User: The target is the DUF3263 domain-containing protein from Microbacterium.

Target sequence: MPLSDRDRALLDFEGAWNGHSGAKEEAVRAELALTPARYYQLLGRIVETADAVAYDPVLVHRLRRLHGGQGAASLAPLR

Starting minibinder: MVDEVYEEVEDKGSSESFEAIQRHLSGNPRLVREVLKRLIRSGKMSKEELRTLLEMARFYGEIDSEEEYRELKREIEN

Predicted starting complex, target first:
């Protein structure tokens, strides 16, 4: 199966919130019933899947750019 | 530099701490690791705040190896 309902909700949530803040942490707990730590763990795994690219390619490519710590030379700039 | 960033964030929540770490130390994973170790060892942040901080640092590419991530995670959970 492609993305679960939960995984899609995580991507949609990330797309609606810019950056990170205390308000986002509160919203993660209230709206998703997750700790912020768990949220980022799940999101990091989801972002690397082909199913996530298929679901929301603009968001996923933006989030993958933020993962620049996989070796600076390996970052592909957006075209 | 580590001392100053640590003192700025030692009593902050995870989001403010991560923003300060990113602002001052982004691209310097060795320094990020050192501040994280000091925060973990200080006992001033809750385990949940430390977990959040570690996962954000990993998600945003501030930790440069899986081995270092696992070491930091073990220190939080000990």
């Amino acid at each position: 199966m492609p993305l679960s309902d939960r995984d899609r909700a995580l991507l949609d949530f990330e797309g609606a919130w810019n950056g990170h803040s205390g308000a986002k942490e509160e919203a993660v707990r209230a709206e998703l019933a997750l700790t912020p730590a768990r949220y980022y763990q799940l999101l990091g795994r989801i972002v690397e899947t082909a199913d996530a690219v298929a679901y929301d390619p603009v968001l996923v490519h933006r989030l993958r750019r933020l993962h620049g710590g996989q070796g600076a030379a390996s970052l592909a700039p957006l075209r | 530099m580590v001392d100053e960033v640590y003192e700025e964030v030692e009593d902050k929540g995870s989001s403010e701490s991560f923003e300060a770490i990113q602002r001052h130390l982004s691209g310097n994973p060795r320094l990020v690791r050192e501040v994280l170790k000091r925060l973990i060892r200080s006992g001033k942040m809750s385990k949940e705040e430390l977990r959040t901080l570690l996962e954000m640092a990993r998600f945003y590419g501030e930790i440069d190896s899986e081995e270092e991530y696992r070491e930091l995670k073990r220190e939080i959970e000990n």

Model: Every structure and binding outcome here is a computer prediction, not a measurement.

User: What happens with F59→A, G61→E and I63→E in the binder?

Model: This design ranks far lower than the start and has no reliable predicted placement. Binder F59, on helix 4, originally rests against target Y40, L43, G44 and L63, while loop residues G61 and I63 make little or no contact. Alanine probably leaves that hydrophobic patch uncovered, though the two added charges may also matter.

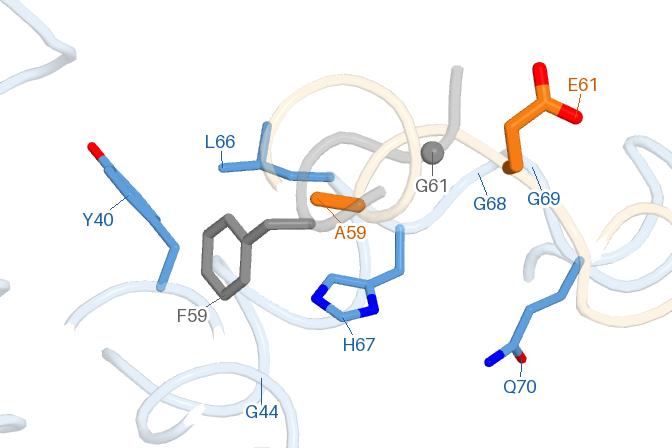
F59→A and G61→E overlaid on the earlier pose near target Y40, G44 and H67, with old side chains gray, new ones orange and target residues blue. Dashes in these pictures mark polar contacts in a single prediction; the text goes by what most predictions agree on, which may be fewer bonds.

User: How about E55→S on helix 4?

Model: It ranks lower than the start. Binder E55 lies against target A37 and Q41 and hydrogen bonds to Q41. Serine reaches only A37, and a new contact between binder E19 and target H20 apparently does not compensate.

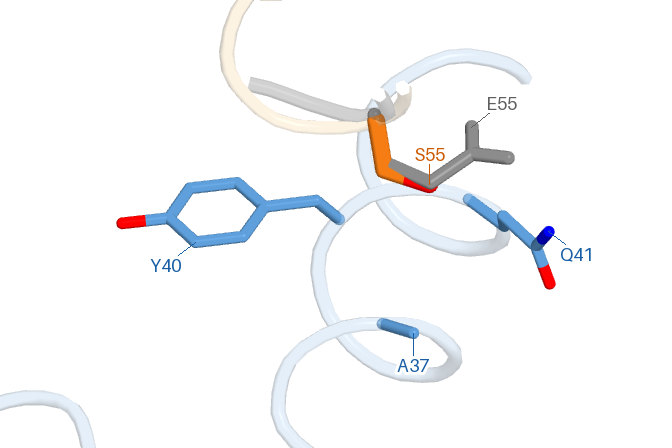
E55→S beside target A37, Y40 and Q41.

User: And S15→R on helix 2?

Model: That also ranks lower than the start. Binder S15 hydrogen bonds to the target's G22 backbone and, through its own backbone, to target E25. Arginine still touches target H20 and S21 but loses both bonds, suggesting that this polar site suits a small residue.

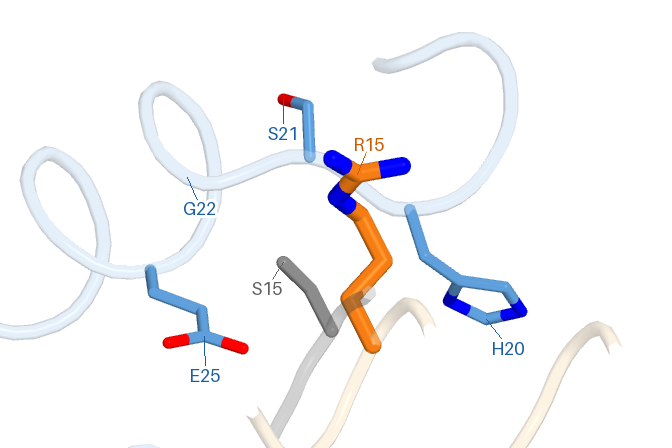
S15→R with target H20, S21, G22 and E25.

User: What do E48→V, M56→F and Y60→F do together?

Model: The design ranks far lower than the start, with no dependable binding mode. Beforehand, binder M56 meets target H20 and Y40, Y60 meets target Y40 and L66, and E48 only grazes the surface. A rigid ring at 56 might crowd the interface, or the tyrosine hydroxyl might be missed, but these helix 4 mutations cannot be separated.

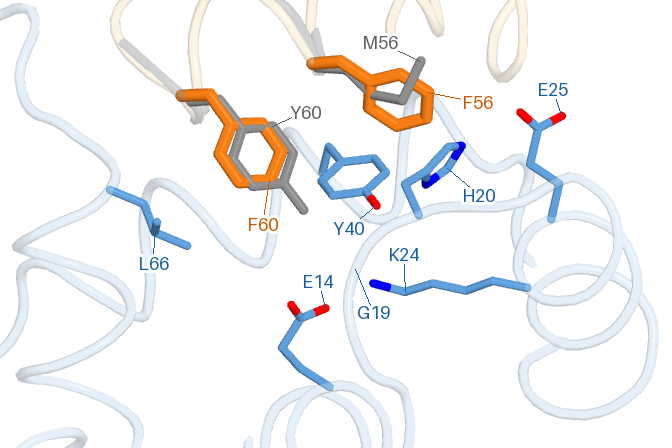
M56→F and Y60→F overlaid on the earlier pose near target H20, Y40 and L66.

User: What about F59→M alone?

Model: It ranks higher and becomes the best design so far. Methionine keeps target L43 and L63, trades Y40 and G44 for V47 and H67, and retains a backbone hydrogen bond to H67. Its flexible hydrophobic chain may follow this surface better than a ring. Elsewhere, binder E19 gains a hydrogen bond to the target's H20 backbone and T52 reaches target A37, while Y60 loses target L66.

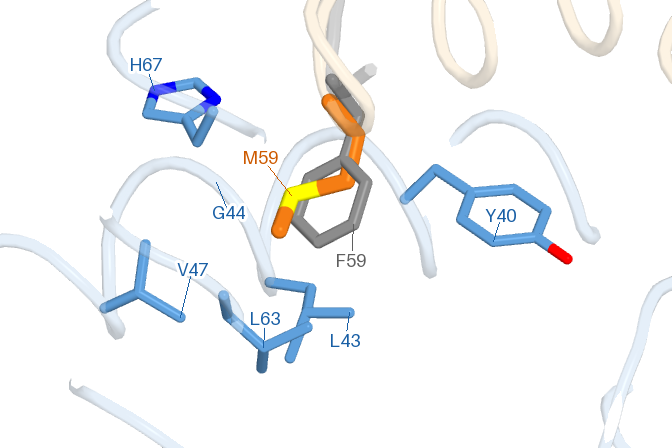
F59→M among target L43, V47, L63 and H67.

User: Keeping M59, what follows from Q22→K, S26→G and E55→A?

Model: The ranking is essentially unchanged, so these mutations are not kept. Binder positions 22 and 26 have no lasting target contact. Alanine only skims target A37, Y40 and Q41, where E55 was packed, and binder E19 loses its hydrogen bond to target H20. The long side chain at 55 seems dispensable in this combination.

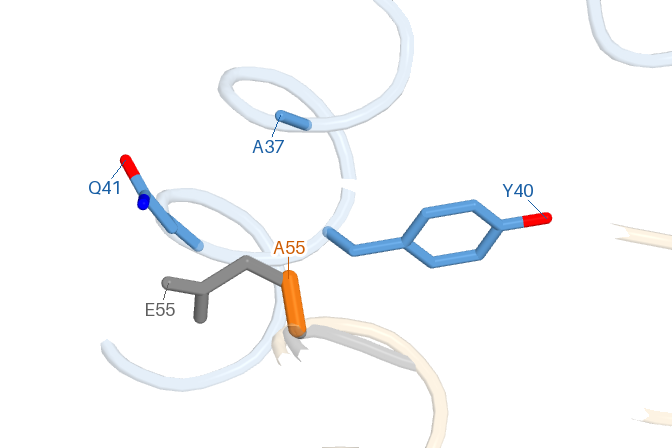
E55→A next to target A37, Y40 and Q41.

User: How do Y6→F, E19→N and S26→G fare?

Model: This design ranks higher, and all three carry forward. On helix 2, binder N19 keeps the hydrogen bond to the target's H20 backbone without the packing that glutamate made, and Y60 regains target L66. An amide can donate as well as accept hydrogen bonds, which may suit exposed backbone. Positions 6, on helix 1, and 26, in a loop, stay clear of the target but could contribute through the fold.

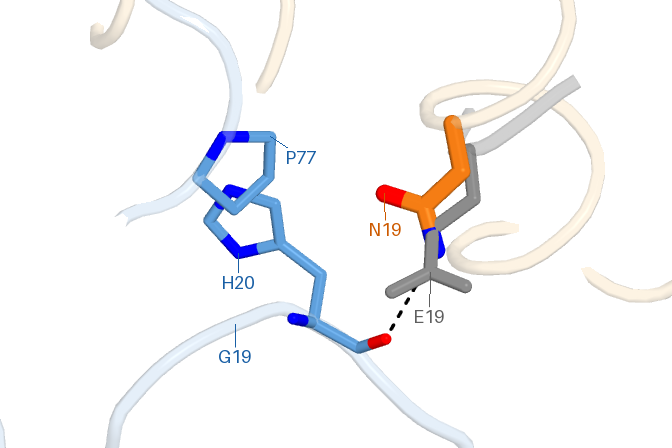
E19→N near target G19, H20 and P77.

User: Suppose that design takes E55→D, Y60→K and E62→M.

Model: It ranks far lower, and no convincing complex is predicted. In the best design so far, binder Y60 hydrogen bonds to target E14 and nestles against H20, Y40 and L66. Lysine probably cannot replace that ring. Shortening binder E55 could also cost contacts, while E62 has no steady ones to lose.

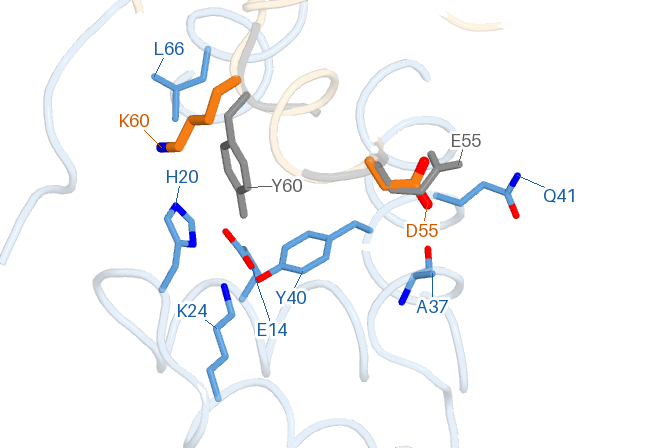
Y60→K and E55→D overlaid on the earlier pose near target E14, H20, Y40 and Q41.

User: What about E55→V, M59→I and G61→L?

Model: These rank far lower than the best design so far, and the binder shifts position. I59 keeps target L43 but loses V47, L63 and H67, and V55 holds only target Y40. L61 loses glycine's backbone hydrogen bond to target L66, while binder S15 lets go of target H20 and S21. A new salt bridge from binder R58 to target E48 does not rescue the design. Beta-branched residues may fit helix 4 poorly, and the loop may need glycine's flexibility.

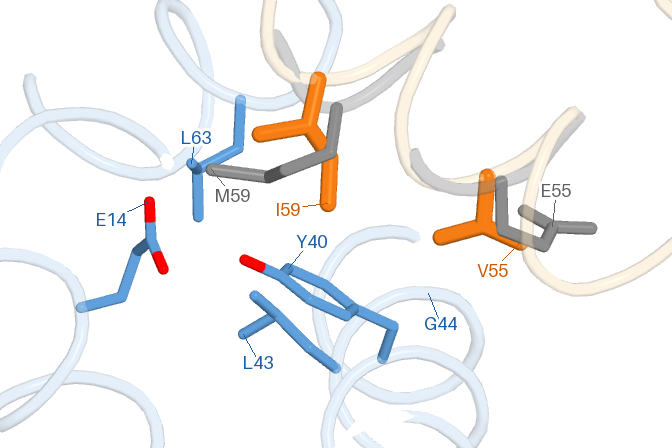
M59→I and E55→V near target Y40, L43 and L63, with the old binder overlaid on the new pose.

User: And F18→N, E55→N and Y60→V?

Model: The result ranks far lower than the best design so far and lacks a trustworthy placement. Binder F18, on helix 2, and Y60 both normally lean on target H20. Removing both rings plausibly strips away that packing, although no single mutation can be blamed.

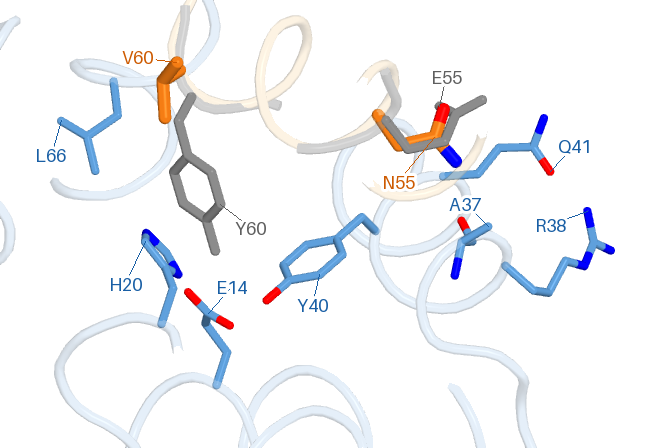
Y60→V and E55→N overlaid on the earlier pose near target H20, A37, Y40 and L66.

User: What does Y60→N do by itself?

Model: It ranks lower than the best design so far. Asparagine loses the hydrogen bond to target E14 and the contacts with H20 and Y40, merely brushing L66 and H67. Binder M59 also loses target V47 and H67, and G61 loses its bond to target L66, though binder S14 gains one to target E25. Tyrosine therefore seems to help seat its neighbors too.

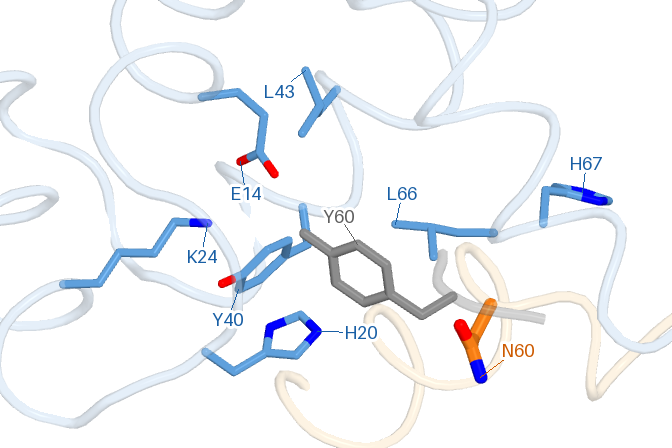
Y60→N with target E14, H20, Y40 and L66.

User: How about Q22→E, M59→F and K73→Y?

Model: Against the best design so far, this ranks lower. Phenylalanine covers the target's hydrophobic patch broadly, but binder T52 loses target A37 and Y40, and G61 loses its bond to target L66. Binder positions 22 and 73 make little or no contact. The result agrees with the earlier preference for methionine, perhaps because the ring changes how helix 4 sits.

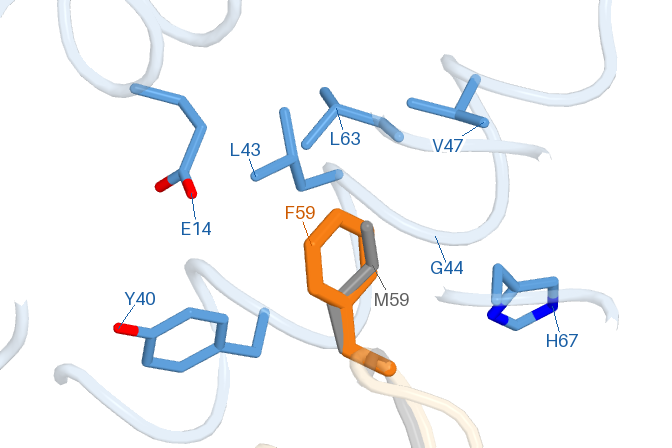
M59→F among target Y40, L43, G44, V47 and L63.

User: What comes of N28→R with E55→A?

Model: The pair ranks higher, giving a new best design so far. The contacts do not explain why: binder R28, in a loop, has no steady partner on the target, A55 keeps only target A37, and M59 loses its packing against target H67. Since E55→A also appears in an earlier design that ranks level, alanine alone cannot take the credit.

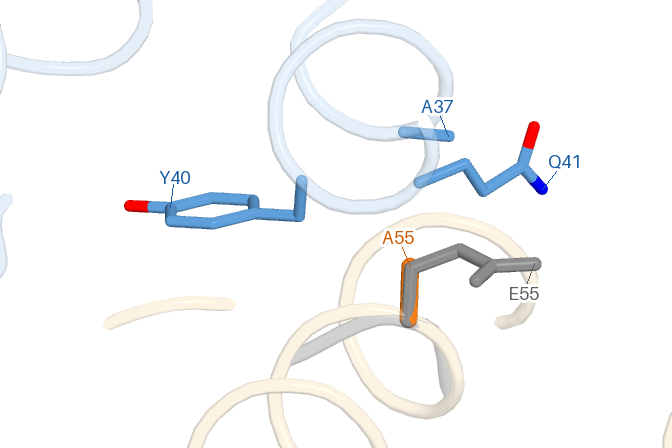
E55→A facing target A37, Y40 and Q41.

User: From there, what about S15→H and R51→H?

Model: That design ranks far lower. Binder H15 adds contact with target Y40, including a hydrogen bond, but gives up serine's bonds to target E25 and the S21 backbone. Binder position 51 only grazes target A37 either way, so the lost serine network is the likelier cause.

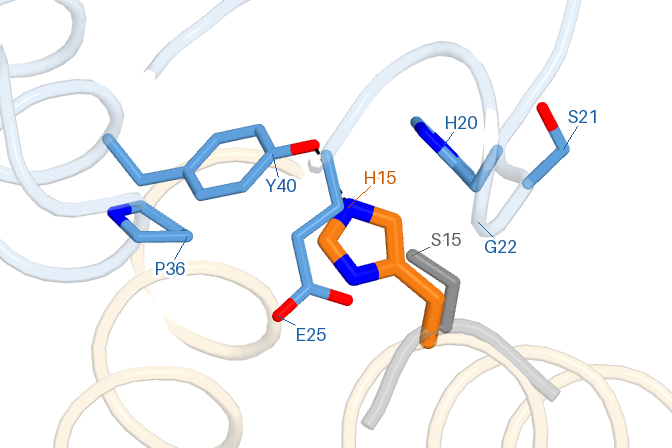
S15→H beside target H20, S21, E25 and Y40.

User: And S15→K, G61→A and Y69→K?

Model: They rank far lower than the best design so far, with no reliable bound arrangement. The mutations replace both the serine that bonds to target S21 and E25 and the glycine that bonds to target L66, and either site may resist extra bulk. Binder Y69, on helix 5, hardly reaches target Q41 but could matter to the fold.

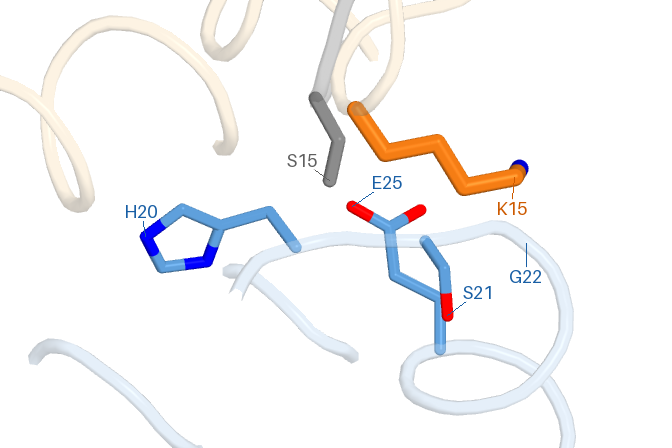
S15→K overlaid on the earlier pose near target H20, S21 and E25.

User: What happens with E49→Q, E62→L and D64→T?

Model: The design ranks higher, and all three are kept. In the binder's loop, L62 now brushes target A72 and T64 skims target H67, G68 and G69, while Q49 on helix 4 has no steady contact. Binder R58 gains a hydrogen bond to target H67. That bond or the reduced negative charge may help, but the individual effects are unresolved.

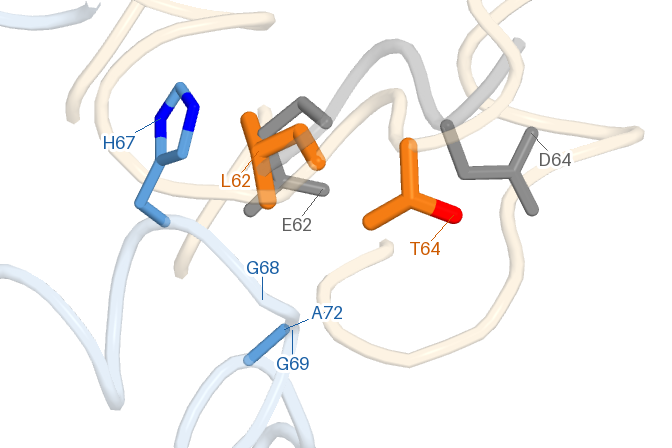
E62→L and D64→T near target H67, G68, G69 and A72.

User: What about T52→L, M56→L and M59→I on helix 4?

Model: This ranks far lower than the best design so far. Binder L52 reaches target E25 but loses threonine's hydrogen bond to the A37 backbone. L56 keeps target H20 and Y40, whereas I59 loses target V47, L63 and the bond to H67. Binder S15 also loses its bond to target S21 and its backbone bond to E25. New bonds form to target G19 and H20, but the branched side chains seem to spoil the overall fit.

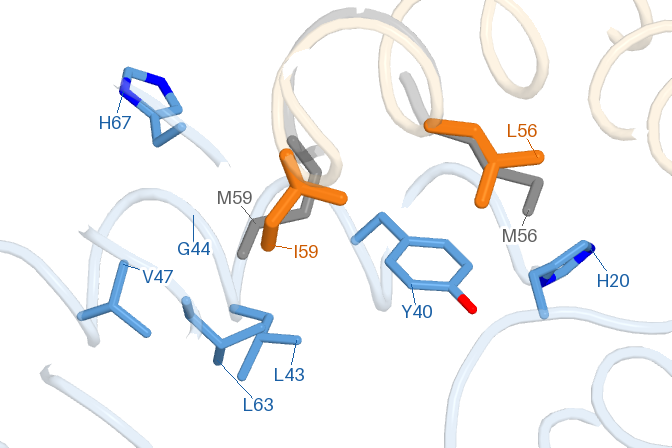
M56→L and M59→I with target H20, Y40, L43, V47 and L63.

User: Which design is best overall?

Model: The one combining Y6→F, E19→N, S26→G, N28→R, E49→Q, E55→A, F59→M, E62→L and D64→T. It ranks far higher than the start and has a confidently predicted interface.

Its sequence is: MVDEVFEEVEDKGSSESFNAIQRHLGGRPRLVREVLKRLIRSGKMSKEQLRTLLAMARMYGLITSEEEYRELKREIEN

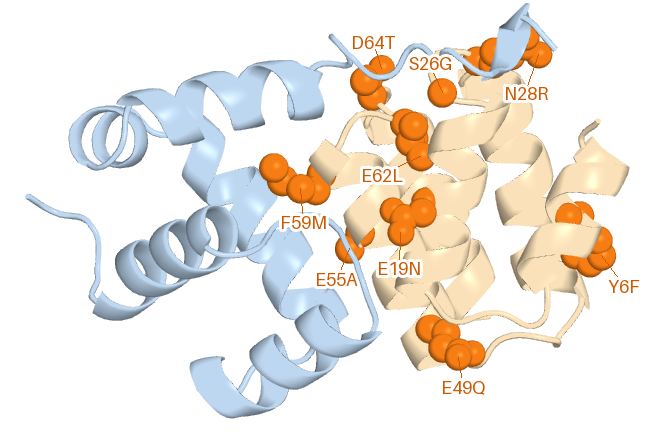
The whole final complex, with the target pale blue, the binder pale orange and side chains that differ from the start as orange spheres.

User: What does this target want from a binder?

Model: The predictions favor two adjoining contact regions. On binder helix 2, a small serine at 15 hydrogen bonds to target S21 and E25, while aromatic F18 and polar N19 engage target H20. On helix 4, T52 and M56 sit against target Y40, and a flexible methionine at 59 covers target L43, V47 and L63. Tyrosine at 60 supplies both ring packing and a bond to target E14. At the edges, binder E48 pairs with target R29, R58 bonds to target H67, and G61 bonds to the target's L66 backbone. Alanine suffices at 55 in the final setting.

They disfavor bulky residues at 15 and the loss of tyrosine at 60, and prefer methionine to phenylalanine at 59. Alanine or isoleucine at 59 and replacements for T52, M56 or G61 also look risky, though that evidence comes only from designs with several mutations.